# Nanobody mutations against an Oceanobacillus Ltp-like domain

The target is the Ltp-like HTH region domain-containing protein of Oceanobacillus, a putative host cell surface-exposed lipoprotein.

Target sequence: MSVSQENAIRQAESYLDFSAFSKSGLIEQLEYEGFSKEDATFAVENIEVDWRAQAVLHAESYLDFSGFSRSGLIDQLLYEGHSEADANYAAEQVGL

Starting nanobody, numbered sequentially along the chain: EVQLVESGGGLVQAGGSLRLSCVASGIGAGLFRVAWYRQPPGNERDWVATIRGDKTNYADSVKGRFTVSRDNAKNTLYLQMNSLEPEDTATYYCWDLTKDIWGQGTLVTVSS

Predicted complex (target, then binder):
């Protein structure tokens, strides 16, 4: 594992401490920070993340500050890069 | 420490337009994942739009009237509001979702 790959992993773990992400969204965030696509993808694939649980946390963060319809929340979670299955699951878990 | 400051609010007639800014300053001040929220007087905050990179999603109530854009060189996000209605009266906030920080808000008043 390269120093760049180790740094990408540390950055990914740090972001997950503050915010919820989809898998694709976290890769994009790391690319924005200047990591190559290869290193960002490696980092996200080499950390253990429950992406379905991330969808639930993501839904909760939106609902903390606004109401949403079920279809509106699902649309927003799909926009964020969550799978349709995970977006539907998250909506059900937050009571929509 | 990163700070967000909204500006550009004011009084505008119904049917009018206004452009809001959200400026990030401080170390690590890039704007990648940012949402606009608004809080009408005496009500809870409502989600307006989110931008992630160059991809934007909007609440149904503002689709076709509001547009989010970004100027990365200035660390600034814009909300262009057209065809304003009295129901758009609110304090508008930007929220950096990655850093979990909010601006202090800018007031928009739309008179009939």
């Amino acid at each position: 594992m390269s120093v760049s790959q180790e740094n990408a992993i540390r950055q990914a773990e740090s972001y997950l401490d503050f915010s919820a992400f989809s898998k694709s969204g976290l890769i994009e965030q790391l690319e924005y920070e200047g990591f190559s696509k290869e290193d960002a993808t490696f980092a996200v694939e080499n950390i253990e993340v429950d992406w379905r649980a991330q969808a639930v946390l993501h839904a909760e963060s939106y609902l903390d500050f606004s109401g949403f319809s079920r279809s509106g929340l699902i649309d927003q979670l799909l926009y964020e890069g969550h799978s349709e299955a995970d977006a539907n699951y998250a909506a059900e878990q937050v009571g929509l | 420490e990163v700070q967000l400051v909204e500006s550009g609010g004011g009084l505008v007639q119904a049917g009018g337009s206004l452009r809001l800014s959200c400026v990030a300053s401080g170390i690590g001040a890039g704007l990648f994942r940012v949402a606009w929220y608004r809080q009408p007087p005496g009500n809870e905050r409502d989600w307006v739009a989110t931008i992630r990179g160059d991809k934007t999603n909007y609440a149904d109530s503002v689709k076709g009237r509001f547009t989010v854009s970004r100027d990365n060189a200035k660390n600034t996000l814009y909300l262009q509001m057209n065809s304003l209605e009295p129901e758009d009266t609110a304090t508008y906030y930007c929220w950096d979702l990655t850093k979990d920080i909010w601006g202090q808000g800018t007031l928009v008043t739309v008179s009939s």

No binder here has been made or tested; all structures and binding effects are predictions.

## Ile51Val

Does the Ile51Val mutant hold the target any differently?

Result: Yes, its predicted hold is weaker. Either side chain at this CDR2 position only grazes target Tyr79. Binder Arg52 gains contact with target Glu80, while binder Trp47 loses target Tyr62, so the cost may be indirect.

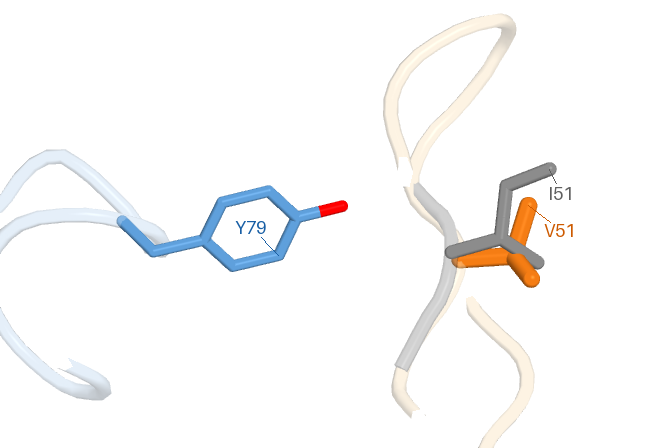
Ile51Val near target Tyr79, with the old side chain gray, the new one orange and target residues blue. Throughout, dashed lines are the polar contacts of just the one model drawn; the text goes by what most predictions agree on, which may be fewer bonds.

## Trp95Asn

Does Trp95Asn help or harm binding?

Result: It harms predicted binding. In CDR3, tryptophan rests against target Ser61, whereas asparagine only brushes target Phe65. Binder Arg33 and Arg52 gain contacts with target Glu80, but binder Trp47, Thr50 and Leu97 all lose target Tyr62, which may matter more.

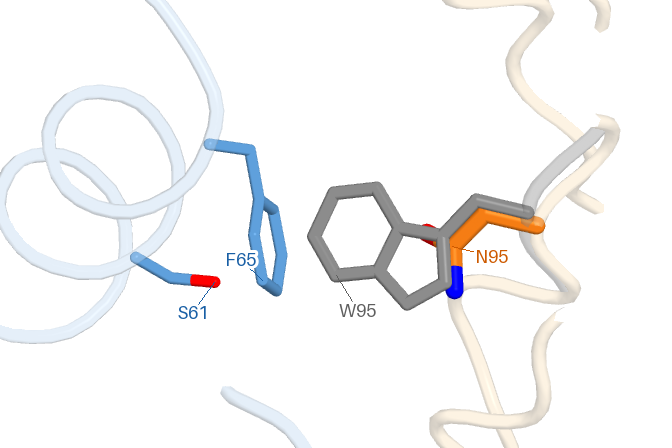
Trp95Asn with target Ser61 and Phe65.

## Arg33Tyr

Does Arg33Tyr disrupt association with the target?

Result: No, predicted association is promoted, and this mutant becomes the parent sequence. The CDR1 arginine hydrogen-bonds to target Ser19 and the Ala20 backbone. Tyrosine gives up those bonds, keeps contact with target Phe21, lies against Glu80 and hydrogen-bonds to His58 and Glu80. A rigid ring with a polar tip seems to suit this partly aromatic, partly polar patch.

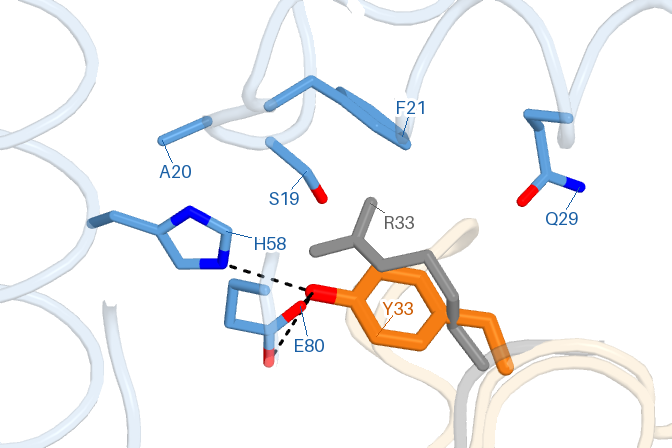
Arg33Tyr with target Ser19, Ala20, Phe21, His58 and Glu80.

## Lys55Val

How does binding shift, if at all, with Lys55Val?

Result: Predicted binding hardly shifts, so lysine stays. This CDR2 residue hydrogen-bonds to target Tyr79 through its backbone, which valine can do equally well. Valine's added contact with that tyrosine brings no evident benefit.

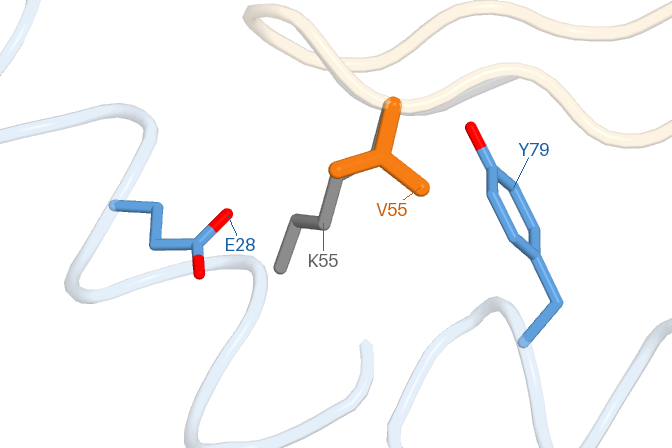
Lys55Val with target Glu28 and Tyr79.

## Arg52Tyr

Is Arg52Tyr harmful or helpful?

Result: Very harmful, by prediction. In CDR2, arginine forms salt bridges with target Glu28 and Glu80 and hydrogen-bonds to the Glu80 backbone. The mutant cannot be placed reliably on the target, so its contacts are unknown. Losing a positive charge between acidic residues is a likely cause.

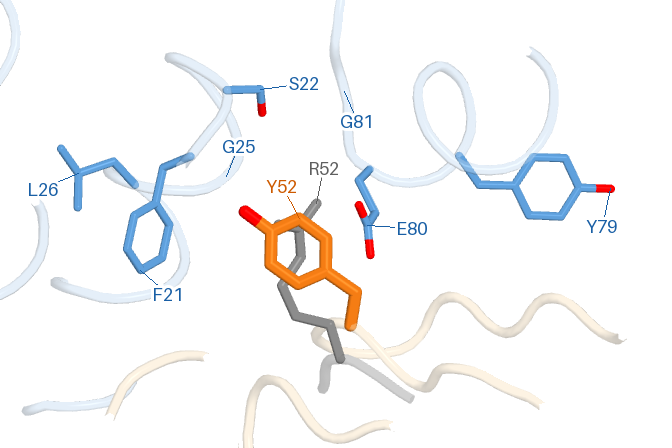
Arg52Tyr with target Phe21, Tyr79, Glu80 and nearby residues.

## Lys99Arg

What happens to binding with Lys99Arg?

Result: Predicted binding improves, and the parent sequence now carries Tyr33 and Arg99. The CDR3 lysine has no lasting target contact, while arginine just reaches target Ser19 and Glu33. Binder Trp95 also regains target Ser61, and the backbone of binder Thr98 bonds to target Ser19. Arginine's longer reach toward an acid may help, though the direct contact is faint.

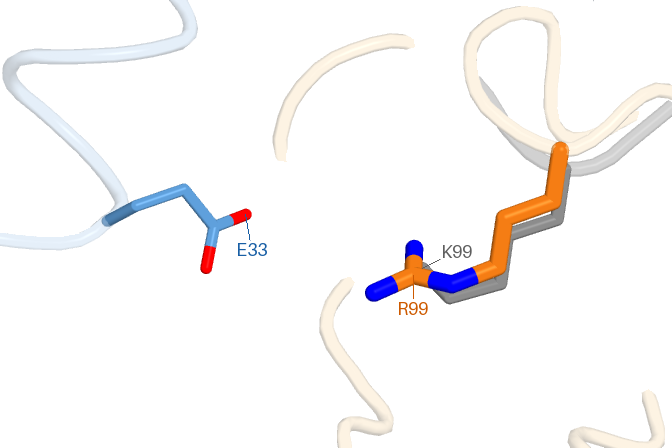
Lys99Arg near target Glu33.

## Gly30Ser

Does the Gly30Ser mutant hold the target any differently?

Result: Not really; the predicted hold is similar, and glycine stays. Serine turns a glancing CDR1 contact with target Tyr32 into a closer one, while binder Tyr37 loses target Ser66. Neither change appears to count for much.

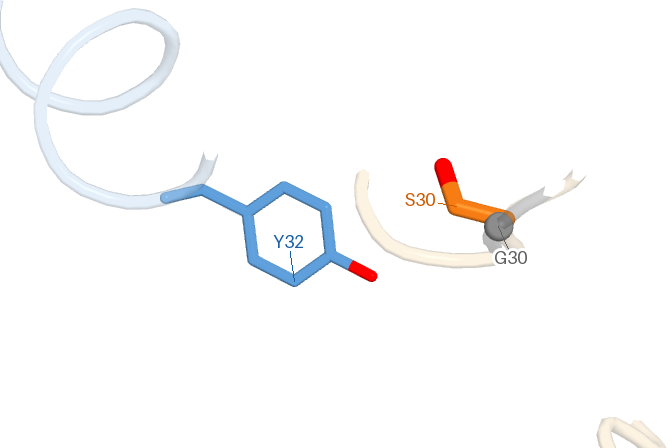
Gly30Ser beside target Tyr32.

## Asp100Asn

Does Asp100Asn help or harm binding?

Result: Neither, in the prediction, so aspartate stays. Both side chains at this CDR3 position only skim target Phe18 and Ser19, suggesting that the charge matters little here.

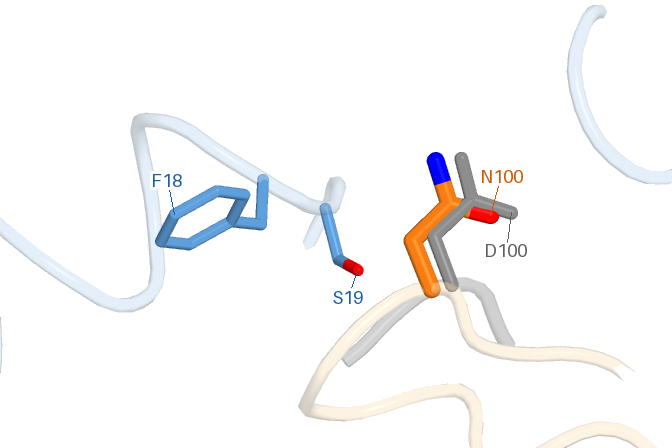
Asp100Asn near target Phe18 and Ser19.

## Phe32Arg

Does Phe32Arg disrupt association with the target?

Result: Yes, predicted association is severely disrupted. The CDR1 phenylalanine lies against target Glu28, Gln29 and Tyr32. Arginine keeps these contacts and adds a salt bridge to Glu28 and a hydrogen bond to Gln29. However, binder Thr98 loses its contacts with target Gln29 and Ser19. The new polar bonds may come at Thr98's expense and poorly replace a flat, nonpolar ring.

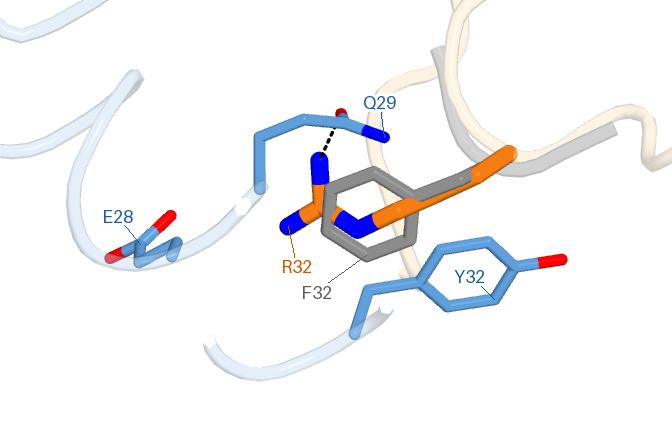
Phe32Arg with target Glu28, Gln29 and Tyr32.

## Asn57Gln

How does binding shift, if at all, with Asn57Gln?

Result: Predicted binding shifts sharply downward. In CDR2, asparagine hydrogen-bonds to target Asp75 and Gln76 and rests against Tyr79. Glutamine merely leans on Gln76. Its extra methylene probably carries the amide beyond the position where it can bond.

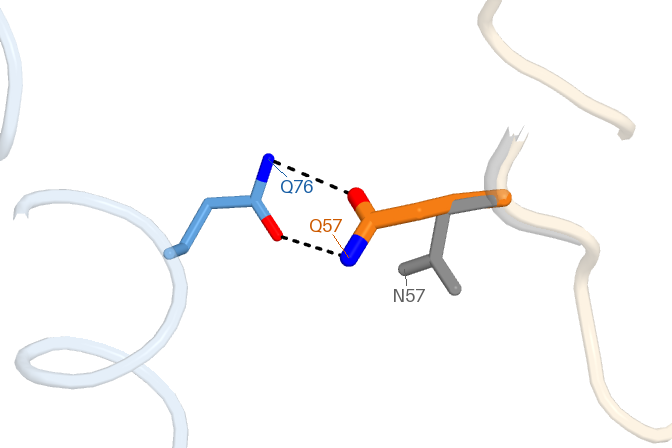
Asn57Gln near target Gln76, with the old binder laid onto the new pose.

## Thr98Asn

Is Thr98Asn harmful or helpful?

Result: Strongly harmful, in the model. Both side chains at this CDR3 position contact target Tyr15 and hydrogen-bond to Gln29. The mutant loses the backbone bond to target Ser19, and binder Trp95 leaves target Ser61. Threonine's branched shape may hold the loop better, but these small changes do not fully explain the drop.

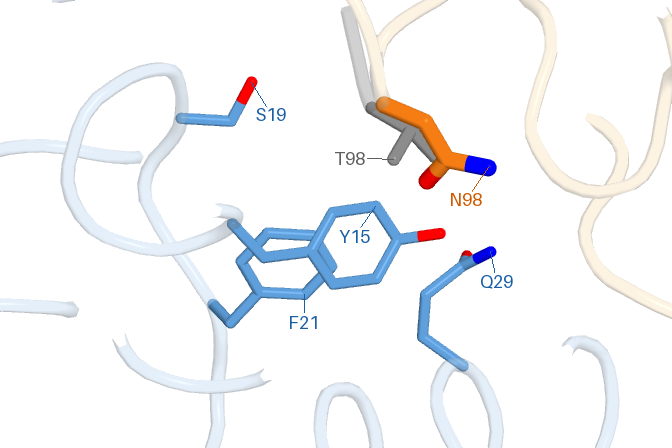
Thr98Asn with target Tyr15, Ser19, Phe21 and Gln29.

## Gly30Arg

What happens to binding with Gly30Arg?

Result: Predicted binding gets weaker, so glycine stays. Where glycine only grazes target Tyr32, arginine lies against it and forms a salt bridge with target Glu33. These added contacts do not explain the decline.

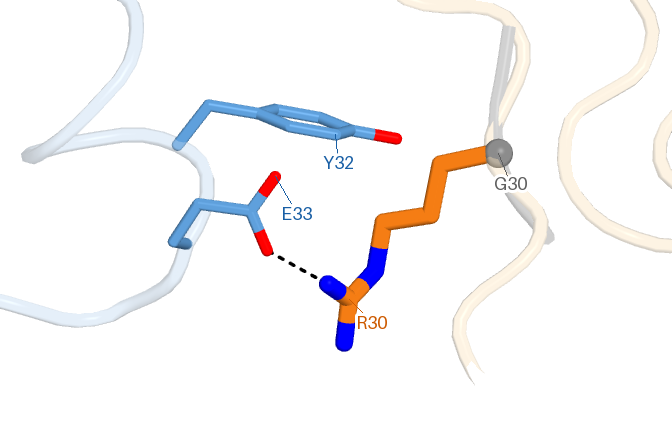
Gly30Arg with target Tyr32 and Glu33.

## Trp95Asn with Tyr33 and Arg99

Does Trp95Asn change the hold on the target in this background?

Result: Yes, the predicted hold is better, and Asn95 joins the parent sequence. Tryptophan's contact with target Ser61 disappears, and asparagine makes no persistent contact of its own, so the gain has no obvious source. Unlike the earlier attempt, this one costs no contacts with target Tyr62. The effect apparently depends on Tyr33, Arg99 or both.

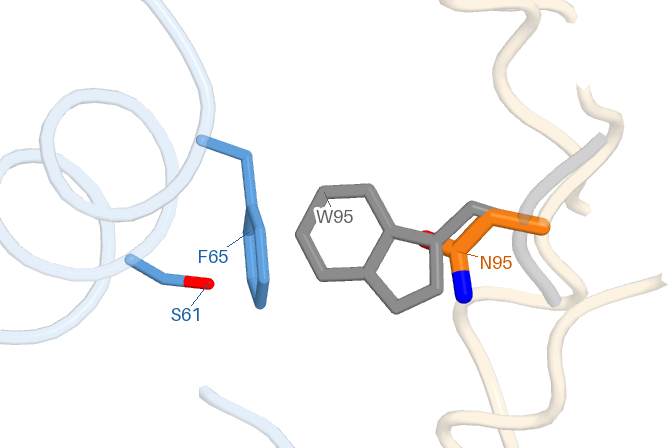
Trp95Asn with target Ser61 and Phe65.

## Gly30Ser with Asn95

Does Gly30Ser help or harm binding now?

Result: Neither, really; predicted binding is similar, and glycine remains. Serine again sits closer against target Tyr32, with no other contact changed.

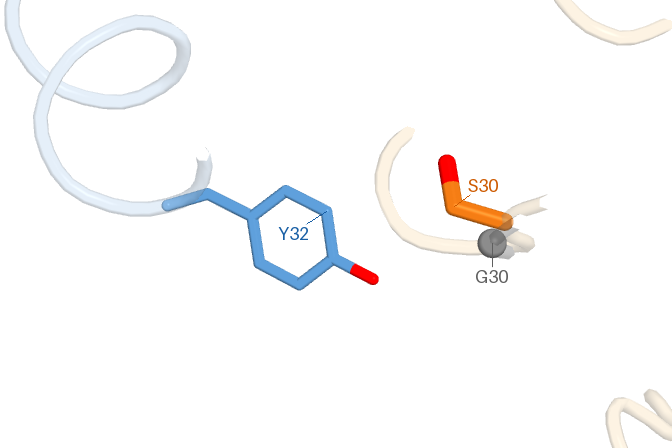
Gly30Ser beside target Tyr32.

## Gly30Arg with Asn95

Does Gly30Arg disrupt association in this background?

Result: No, predicted association is about the same, and the parent sequence stands. Arginine again reaches target Tyr32 and Glu33. With neither serine nor arginine helping in either background, extra contact from position 30 seems to be worth little.

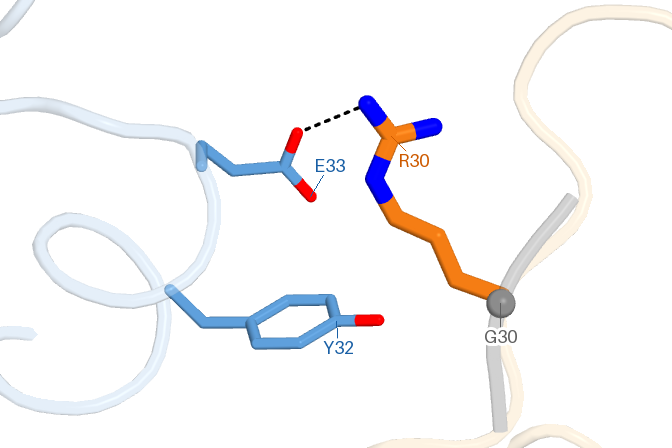
Gly30Arg with target Tyr32 and Glu33.

## Tyr33Arg

How does binding shift, if at all, with the reversion Tyr33Arg?

Result: Predicted binding falls steeply. Arginine keeps target Phe21 and His58 and forms a salt bridge with Glu80, but no longer lies against that glutamate as tyrosine does. Binder Trp47 and Thr50 lose target Tyr62, and binder Arg52 trades its bond to the target Glu80 backbone for one to the Tyr79 backbone. Tyrosine may therefore help seat the neighboring binder residues.

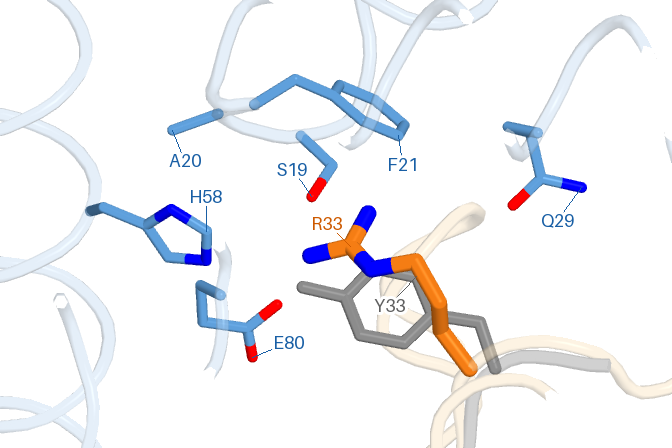
Tyr33Arg with target Phe21, His58, Glu80 and nearby residues.

## Asn57Thr

Is Asn57Thr harmful or helpful?

Result: Neither, by prediction, so asparagine stays. Threonine drops the hydrogen bond to target Asp75 but keeps the one to Gln76 and the contact with Tyr79. Nearby, binder Thr50 loses its bond to target Gln76, and binder Trp47 shifts its backbone bond from target Ser66 to Phe65. Given glutamine's outcome, a short polar side chain seems more important than the Asp75 bond.

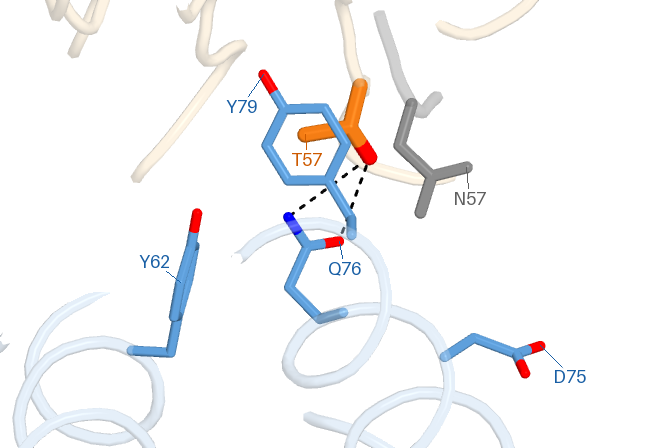
Asn57Thr with target Tyr62, Asp75, Gln76 and Tyr79.

## What the predictions favor

The best design carries Arg33Tyr, Trp95Asn and Lys99Arg, and is predicted to bind far better than the starting nanobody.

Final sequence: EVQLVESGGGLVQAGGSLRLSCVASGIGAGLFYVAWYRQPPGNERDWVATIRGDKTNYADSVKGRFTVSRDNAKNTLYLQMNSLEPEDTATYYCNDLTRDIWGQGTLVTVSS

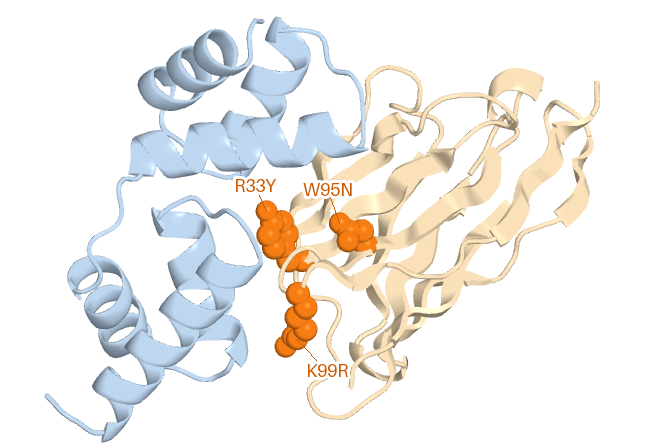
The final complex, with the target pale blue, the binder pale orange and the side chains at 33, 95 and 99 as orange spheres.

The predictions favor aromatic rings in CDR1: binder Phe32 against target Glu28, Gln29 and Tyr32, and binder Tyr33 against target Phe21 and Glu80, bonding to His58. In CDR2, they favor Arg52 between target Glu28 and Glu80, and a short polar residue at 57 beside target Gln76 and Tyr79. In CDR3, they favor Thr98 against target Tyr15 and Gln29, and Arg99, which forms a salt bridge with target Glu33 in the final model. Asn95 is favored only in the background containing Tyr33 and Arg99.

Binder Tyr37, Arg45, Trp47, Thr50 and Trp102, none of them mutated here, cover the target surface around Tyr62, Phe65 and Phe68. The Tyr62 contacts of Trp47 and Thr50 look worth preserving, since losses there accompany several weaker predictions. The substitutions tried at binder positions 30, 55 and 100 offer no predicted gain.

The predictions argue against arginine at 32 or 33, valine at 51, tyrosine at 52, glutamine at 57 and asparagine at 98. Although the target is acidic, they do not reward a new salt bridge for its own sake, least of all one that replaces a well-placed ring.